The target is a bacterial DUF2442 domain-containing protein, and the sequence used here may be just one domain of it. The site combines helical surface, the edge of a strand and several loops, including the C-terminal tail. The binder is a 113-residue nanobody, numbered sequentially along its chain rather than by an antibody scheme.

Target sequence: MLSINSAKYADKYNLQLTFNNGREGMVNLEDIVLKDKRKIFLKLKDISNFKNFKVDHSTVVWFNELDLAPEYLFYLAFKEDKNLQGQFKKWGYIA

Starting nanobody: QVQLQESGGGLVQPGGSLRLSCAASGTISRFLVMGWYRQAPGKERELVASIFSDGPISYAESVEGRFTISRDNVKNTLYLQMNSLKPEDTAMYYCRDLTTDSWGQGTQVTVSS

Predicted structure:
């Protein structure tokens, strides 16, 4: 079961993540902040809110309410990796 | 976070059709990506179909050509139209928000041989 071991704020809407499979990667969350129009994601446009996250129950969480899917974070970190495209299709993140 | 509620499951004969619905709090078009998963007894959950807010759709090979994912932004509902059903489609079907770890409770689909 994929999970997040640690997360650090990098810059802008970027987090540096360590996954439980030993991989590390940078995730850019700008697209979810801009494209998902739910009010809770709109709050993350404010960088002070974006920085105010924690790792809880194996993923990144804001406001004790918004928790991102570890598979989505992994997809964002490694979406250009040729060896993972089949997995991302199985997860539903690519056609 | 968000409440997802599936409906429309039931018992159907091979070759039949069902239409599943998933009601979500807020507007479905505001979700970046939503999908349907299924889990047969003793199996892992698997993606059936996913749909992005800007249009891209993915289907599992086992259902492509038979199932159609869609959404109705006015009714705030995600749909799965399931045609030409087979016994191997028997499973609990779940609606999922693929960007957060939000799942519905599931609706049972049973295709009797």
């Amino acid at each position: 079961m994929l999970s997040i071991n640690s997360a650090k704020y990098a810059d802008k809407y970027n987090l540096q993540l360590t996954f439980n499979n030993g991989r590390e990667g940078m995730v850019n969350l700008e697209d979810i902040v801009l494209k998902d129009k739910r009010k809770i994601f709109l709050k993350l446009k404010d960088i002070s809110n974006f920085k105010n996250f924690k790792v809880d129950h194996s993923t990144v969480v804001w406001f004790n309410e918004l928790d991102l899917a570890p598979e989505y974070l992994f997809y964002l970190a490694f979406k250009e990796d040729k060896n993972l495209q089949g997995q991302f299709k199985k997860w539903g993140y690519i056609a | 976070q968000v409440q997802l509620q599936e409906s429309g499951g039931g018992l159907v004969q091979p070759g039949g059709s069902l239409r599943l619905s998933c009601a979500a709090s807020g507007t479905i078009s505001r979700f970046l990506v939503m999908g349907w998963y299924r889990q047969a007894p003793g199996k892992e959950r698997e993606l059936v179909a996913s749909i992005f807010s800007d249009g891209p759709i993915s289907y599992a090979e086992s259902v492509e050509g038979r199932f159609t994912i869609s959404r109705d932004n006015v009714k705030n509902t995600l749909y799965l139209q399931m045609n030409s059903l087979k016994p191997e489609d028997t499973a609990m079907y779940y609606c999922r928000d693929l960007t957060t770890d939000s799942w519905g409770q599931g609706t049972q689909v049973t295709v009797s041989s």

Nothing was tested at the bench, so all structures and effects on binding here are predictions. Each candidate was made from the best design so far, the incumbent, and compared with it.

The first candidate carried I57T in CDR2, where the binder's Ile57 only grazed the target's Ala95. The modelled interface deteriorated. Thr57 made no steady contact, and the binder's Leu47 lost its packing on the target's Trp91. Isoleucine may have been supporting the neighbouring surface, though so faint a contact explains little.

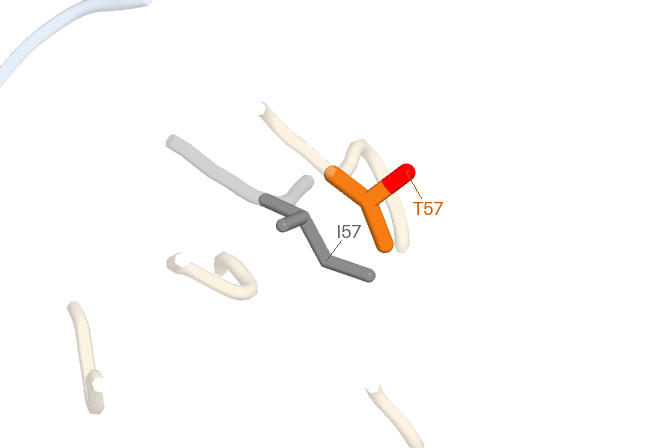
The I57T swap, with the old side chain gray and the new one orange; target residues are blue in close-ups, but none is near enough to be drawn here. Each close-up shows one of several predicted models, with close polar atoms joined by dashes; the description keeps to bonds found in a majority of the models.

Next came S50H and T99K together. In CDR2, Ser50 packed on the target's Gly92 and hydrogen-bonded to its backbone. In CDR3, Thr99 packed on the target's Ile32 and Tyr72, hydrogen-bonded to Arg38 and paired backbones with Ala69. The modelled interface deteriorated severely, and no reliable pose emerged. Histidine may have been too bulky against the target's backbone, and lysine may have brought an unwelcome charge beside Arg38, but the pair did not reveal which mattered.

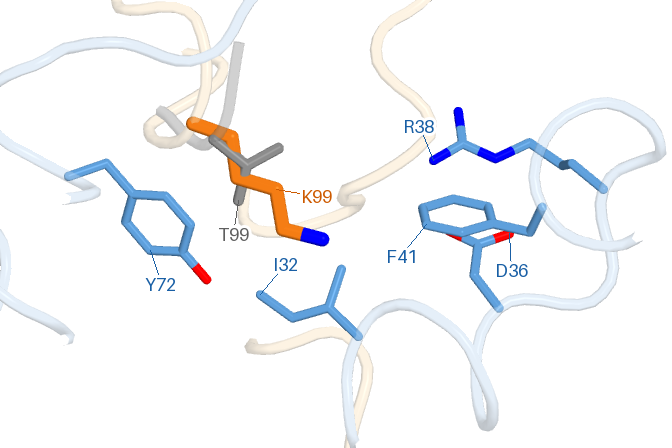
T99K, with the target's Ile32, Asp36, Arg38, Phe41 and Tyr72.

L32D changed a CDR1 leucine that lay against the target's Lys35 and Tyr72 and hydrogen-bonded through its backbone to Asp36. The result was a large deterioration in the modelled interface. Asp32 barely reached the target's Asp36 and Tyr72, and the binder's Ser58 lost its hydrogen bond to the backbone of Ile94. Most likely the short carboxylate both gave up useful packing surface and sat poorly beside another aspartate.

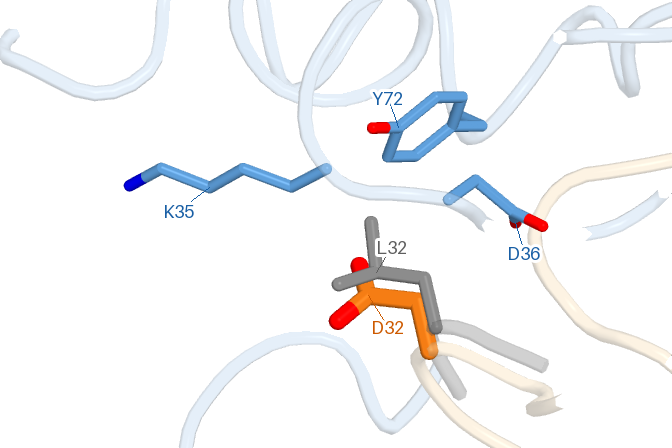
L32D, with the target's Lys35, Asp36 and Tyr72.

Also in CDR1, R30L replaced an arginine that packed on the target's Lys37 and Arg38 and shared a backbone hydrogen bond with Lys37. With this swap the modelled interface deteriorated. Leu30 found no lasting contact, and the pose shifted. The binder picked up contacts with the target's Tyr75, Tyr93 and Ala95, but lost hydrogen bonds to Asp36 and Gly92 and Leu47's packing on Trp91. A purely hydrophobic side chain probably suited this charged loop badly.

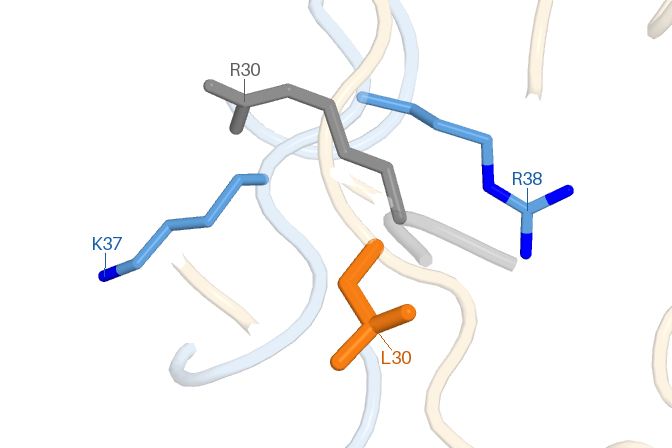
R30L, with the target's Lys37 and Arg38.

The following candidate had D101N in CDR3, where Asp101 made a backbone-to-backbone hydrogen bond with the target's Asp67. The modelled interface improved, and this became the incumbent. Asn101 only brushed the target's Asp67, Ala69 and Pro70, so new contacts did not account for the gain. A plausible reason is that the amide kept aspartate's shape while removing a negative charge next to an acidic target residue.

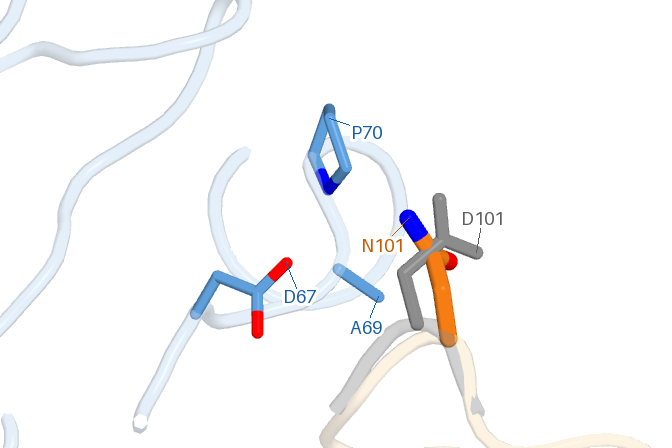
D101N, with the target's Asp67, Ala69 and Pro70.

On that background, R30D was tried. The binder's Arg30 still packed on the target's Lys37 and Arg38, and bonded to the Lys37 backbone through both its own backbone and its side chain. The modelled interface improved, so the swap was carried forward. Asp30 kept the packing and the backbone pairing, although the side-chain bond went, as did the hydrogen bond from the binder's Thr99 to Arg38. No salt bridge appeared. The likely benefit was taking a positive charge away from a basic loop while keeping the position polar.

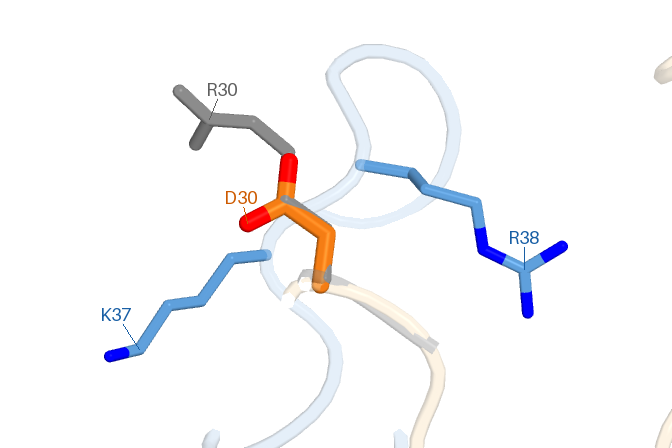
R30D, with the target's Lys37 and Arg38.

L32Y and V33I were then made together in CDR1. By now the binder's Leu32 rested on the target's Ile32 and Lys35, with its backbone bonded to Asp36, while Val33 had no steady contact. The modelled interface improved, and the incumbent took both swaps. Tyr32 kept those contacts and extended its packing to the target's Asp31 and Asp36. Ile33 reached the target's Tyr72 and Tyr93, and the binder's Asp54 settled against Lys35. The larger side chains seem to have filled available space, but neither could be credited alone.

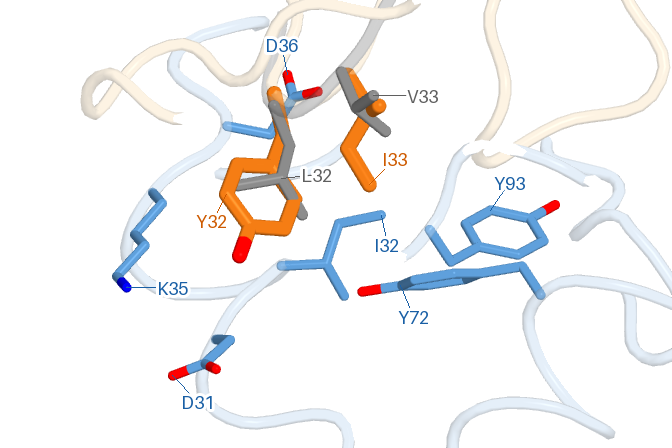
L32Y and V33I, with the target's Asp31, Ile32, Lys35, Asp36, Tyr72 and Tyr93.

In CDR3, D97P replaced the aspartate that formed a salt bridge with the target's Arg38. The modelled interface deteriorated. Pro97 had no steady partner, and although the binder's Thr100 gained packing on the target's Phe41, Ile33 left Tyr72, Asp54 left Lys35, and the framework's Tyr37 lost its hydrogen bond to the Trp91 backbone. Losing the charge pair probably hurt, and proline's restricted backbone may also have altered the loop.

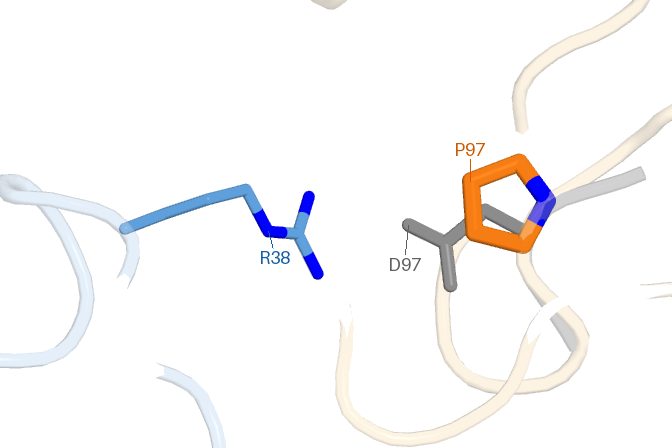
D97P, with the target's Arg38.

Another candidate carried S50N, at the binder serine that sat on the target's Gly92 and hydrogen-bonded to its backbone. Here the modelled interface deteriorated. Asn50 preserved both interactions, but packing was lost elsewhere: the binder's Tyr32 on the target's Asp31, Ile33 on Tyr72, and Leu47 on Trp91. This suggests a close fit against the glycine, where even a modestly larger side chain nudges the surfaces apart.

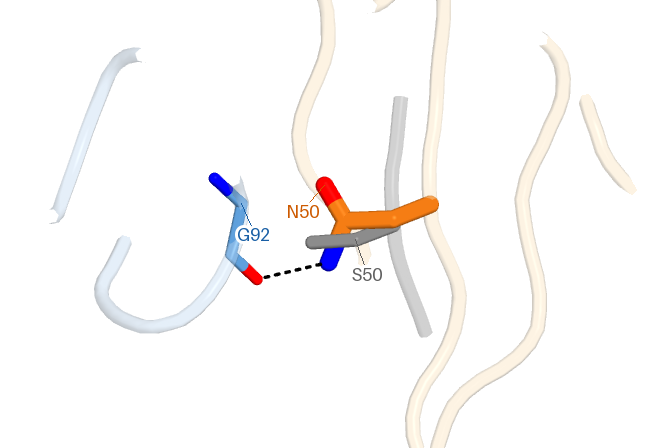
S50N, with the target's Gly92.

S50N was also combined with T100R. The incumbent's Ser50 had its usual hold on the target's Gly92, while Thr100 in CDR3 lightly touched Phe41 and the stretch from Leu66 to Ala69. This time the modelled interface deteriorated sharply. Asn50 kept only its hydrogen bond, and the packing lost with S50N alone was missing again, despite some gains elsewhere. Arg100 formed a salt bridge with the target's Asp67, packed on Leu66 and bonded to the backbones of Glu65 and Asp67, but it also came close to Arg38. Since S50N alone cost less, the arginine probably added to the damage, perhaps through repulsion that outweighed its new bonds.

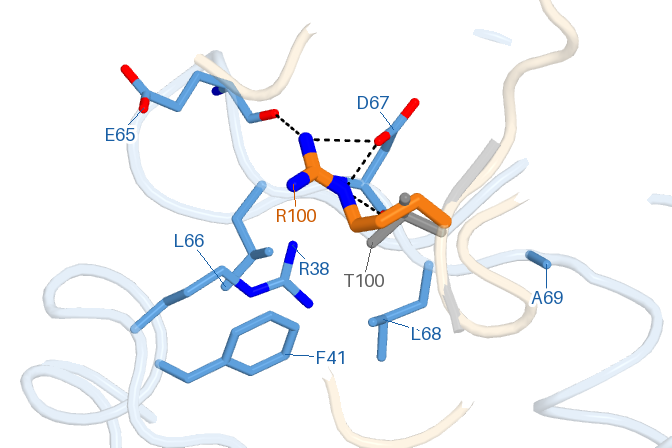
T100R, with the target's Arg38, Phe41 and Glu65 through Ala69.

F52Y added a hydroxyl to the CDR2 phenylalanine that packed on the target's Tyr93. The modelled interface was essentially unchanged, and the incumbent stayed. Tyr52 kept the packing and gained a hydrogen bond to the Tyr93 backbone, while the binder's Asp54 lost Lys35 and its Tyr59 lost a backbone hydrogen bond to Lys89. Gains and losses may have cancelled, with either ring doing the main job.

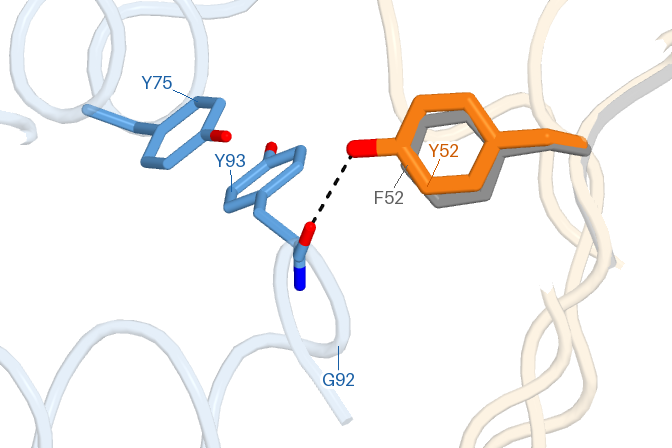
F52Y, with the target's Tyr75, Gly92 and Tyr93.

With D97E, the binder's salt-bridge partner for the target's Arg38 was lengthened by a methylene. A deterioration of the modelled interface followed. Glu97 kept the bridge and packed on Arg38, but its carboxylate came near the target's Asp36, and the bond from the binder's Tyr59 to Lys89 disappeared. Aspartate apparently had the length to reach the arginine without crowding the neighbouring acid.

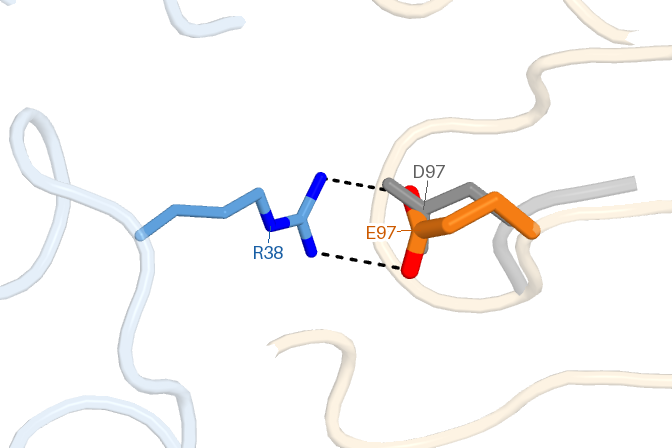
D97E, with the target's Arg38.

T100I addressed the CDR3 threonine that skimmed the target's Phe41 and Leu66 through Ala69. It left the modelled interface about level. Ile100 packed on Phe41, and the binder's Asn101 gained packing on Asp67 and Pro70, along with a backbone bond to Asp67. Against that, the binder's Asp54 and Tyr59 lost their contacts with Lys35 and Lys89. The added hydrophobic contact seemed to bring no net benefit.

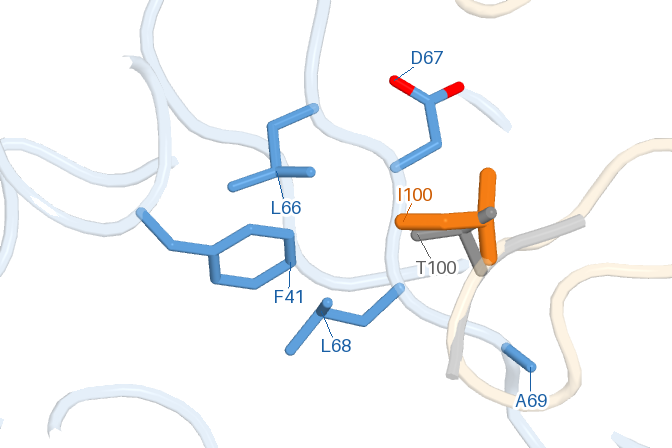
T100I, with the target's Phe41 and Leu66 through Ala69.

Back in CDR1, D30S removed the charge from the aspartate that packed on the target's Lys37 and Arg38 and paired backbones with Lys37. The modelled interface held steady, and the incumbent kept its aspartate. Ser30 made the same contacts, so a negative charge was apparently unnecessary. Taken with arginine and leucine, this pointed to a preference for a small polar residue without positive charge.

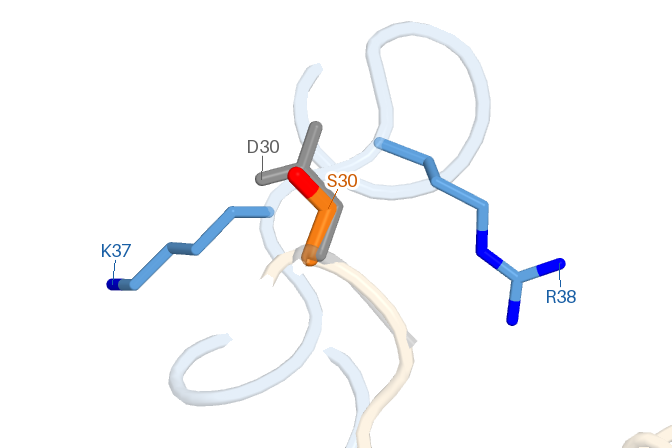
D30S, with the target's Lys37 and Arg38.

R96K exchanged the CDR3 arginine that formed a salt bridge with the target's Glu71. There was no appreciable change in the modelled interface. Lys96 made no steady contact, and the binder's Tyr37 and Asp54 lost their interactions with Trp91 and Lys35, while Asn101 gained a backbone bond to Asp67. The bridge may have contributed little, or lysine's charge may have sufficed at a distance.

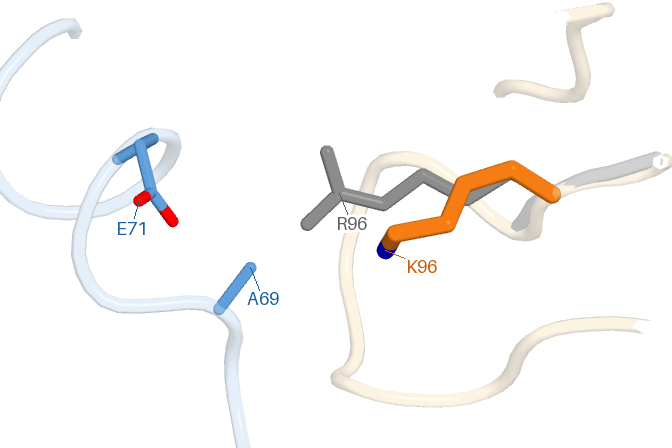
R96K, with the target's Ala69 and Glu71.

T100V put a methyl in place of the hydroxyl of the binder's Thr100, with its faint contacts to the target's Phe41 and Leu66 through Ala69. The modelled interface came out much the same. Val100 just brushed Leu66 through Ala69, the binder's Asn101 packed on and paired backbones with Asp67, and Asp54 lost Lys35. As with isoleucine, the threonine hydroxyl looked dispensable.

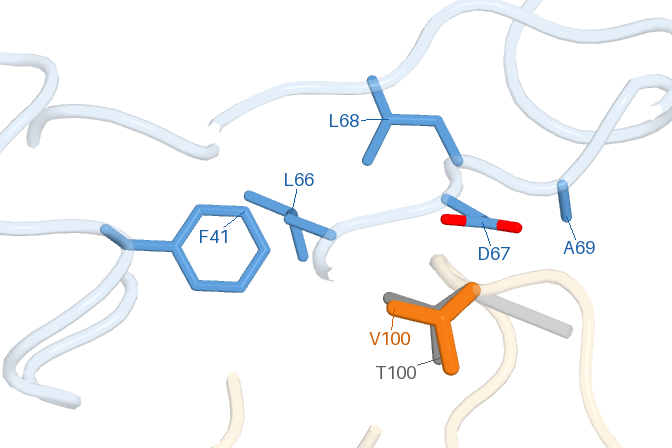
T100V, with the target's Phe41 and Leu66 through Ala69.

The best design overall was therefore the incumbent carrying R30D, L32Y, V33I and D101N. Its modelled interface was confidently predicted and greatly improved over the start.

Final nanobody: QVQLQESGGGLVQPGGSLRLSCAASGTISDFYIMGWYRQAPGKERELVASIFSDGPISYAESVEGRFTISRDNVKNTLYLQMNSLKPEDTAMYYCRDLTTNSWGQGTQVTVSS

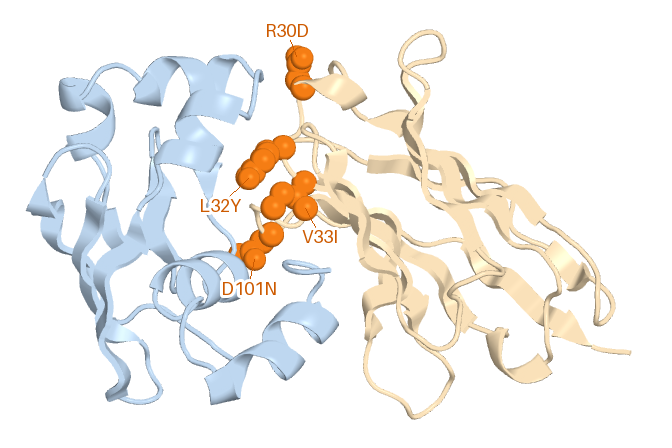
The final complex, with the target pale blue, the binder pale orange and the side chains that differ from the start as orange spheres.

For this target, the predictions favor a CDR1 with a small polar residue at binder position 30, beside the target's Lys37 and Arg38, and substantial packing groups at 32 and 33. Tyrosine and isoleucine worked there as a pair, covering the target's Asp31 to Asp36 region and its Tyr72 and Tyr93. In CDR3 they favor aspartate at 97 to meet Arg38, a neutral side chain such as threonine, valine or isoleucine at 100, and asparagine over aspartate at 101, near the target's Asp67.

Along the target's tail, they favor a small serine at binder position 50 against Gly92, phenylalanine or tyrosine at 52 against Tyr93, and isoleucine over threonine at 57. The binder's Tyr37, Leu47, Ser58 and Leu98 also held this tail in the final model, Thr99 packed on the target's Ile32 and Tyr72, and Asp54 formed a salt bridge with Lys35, but none of these was varied alone. Position 96 accepted arginine or lysine.

The predictions argue against positive charge near the target's Arg38, leucine at binder position 30, aspartate at 32, extra bulk at 50, and proline or the longer glutamate at 97. An added hydrogen bond or salt bridge did not by itself improve the modelled interface, so each is best weighed against the charges around it and the packing it displaces.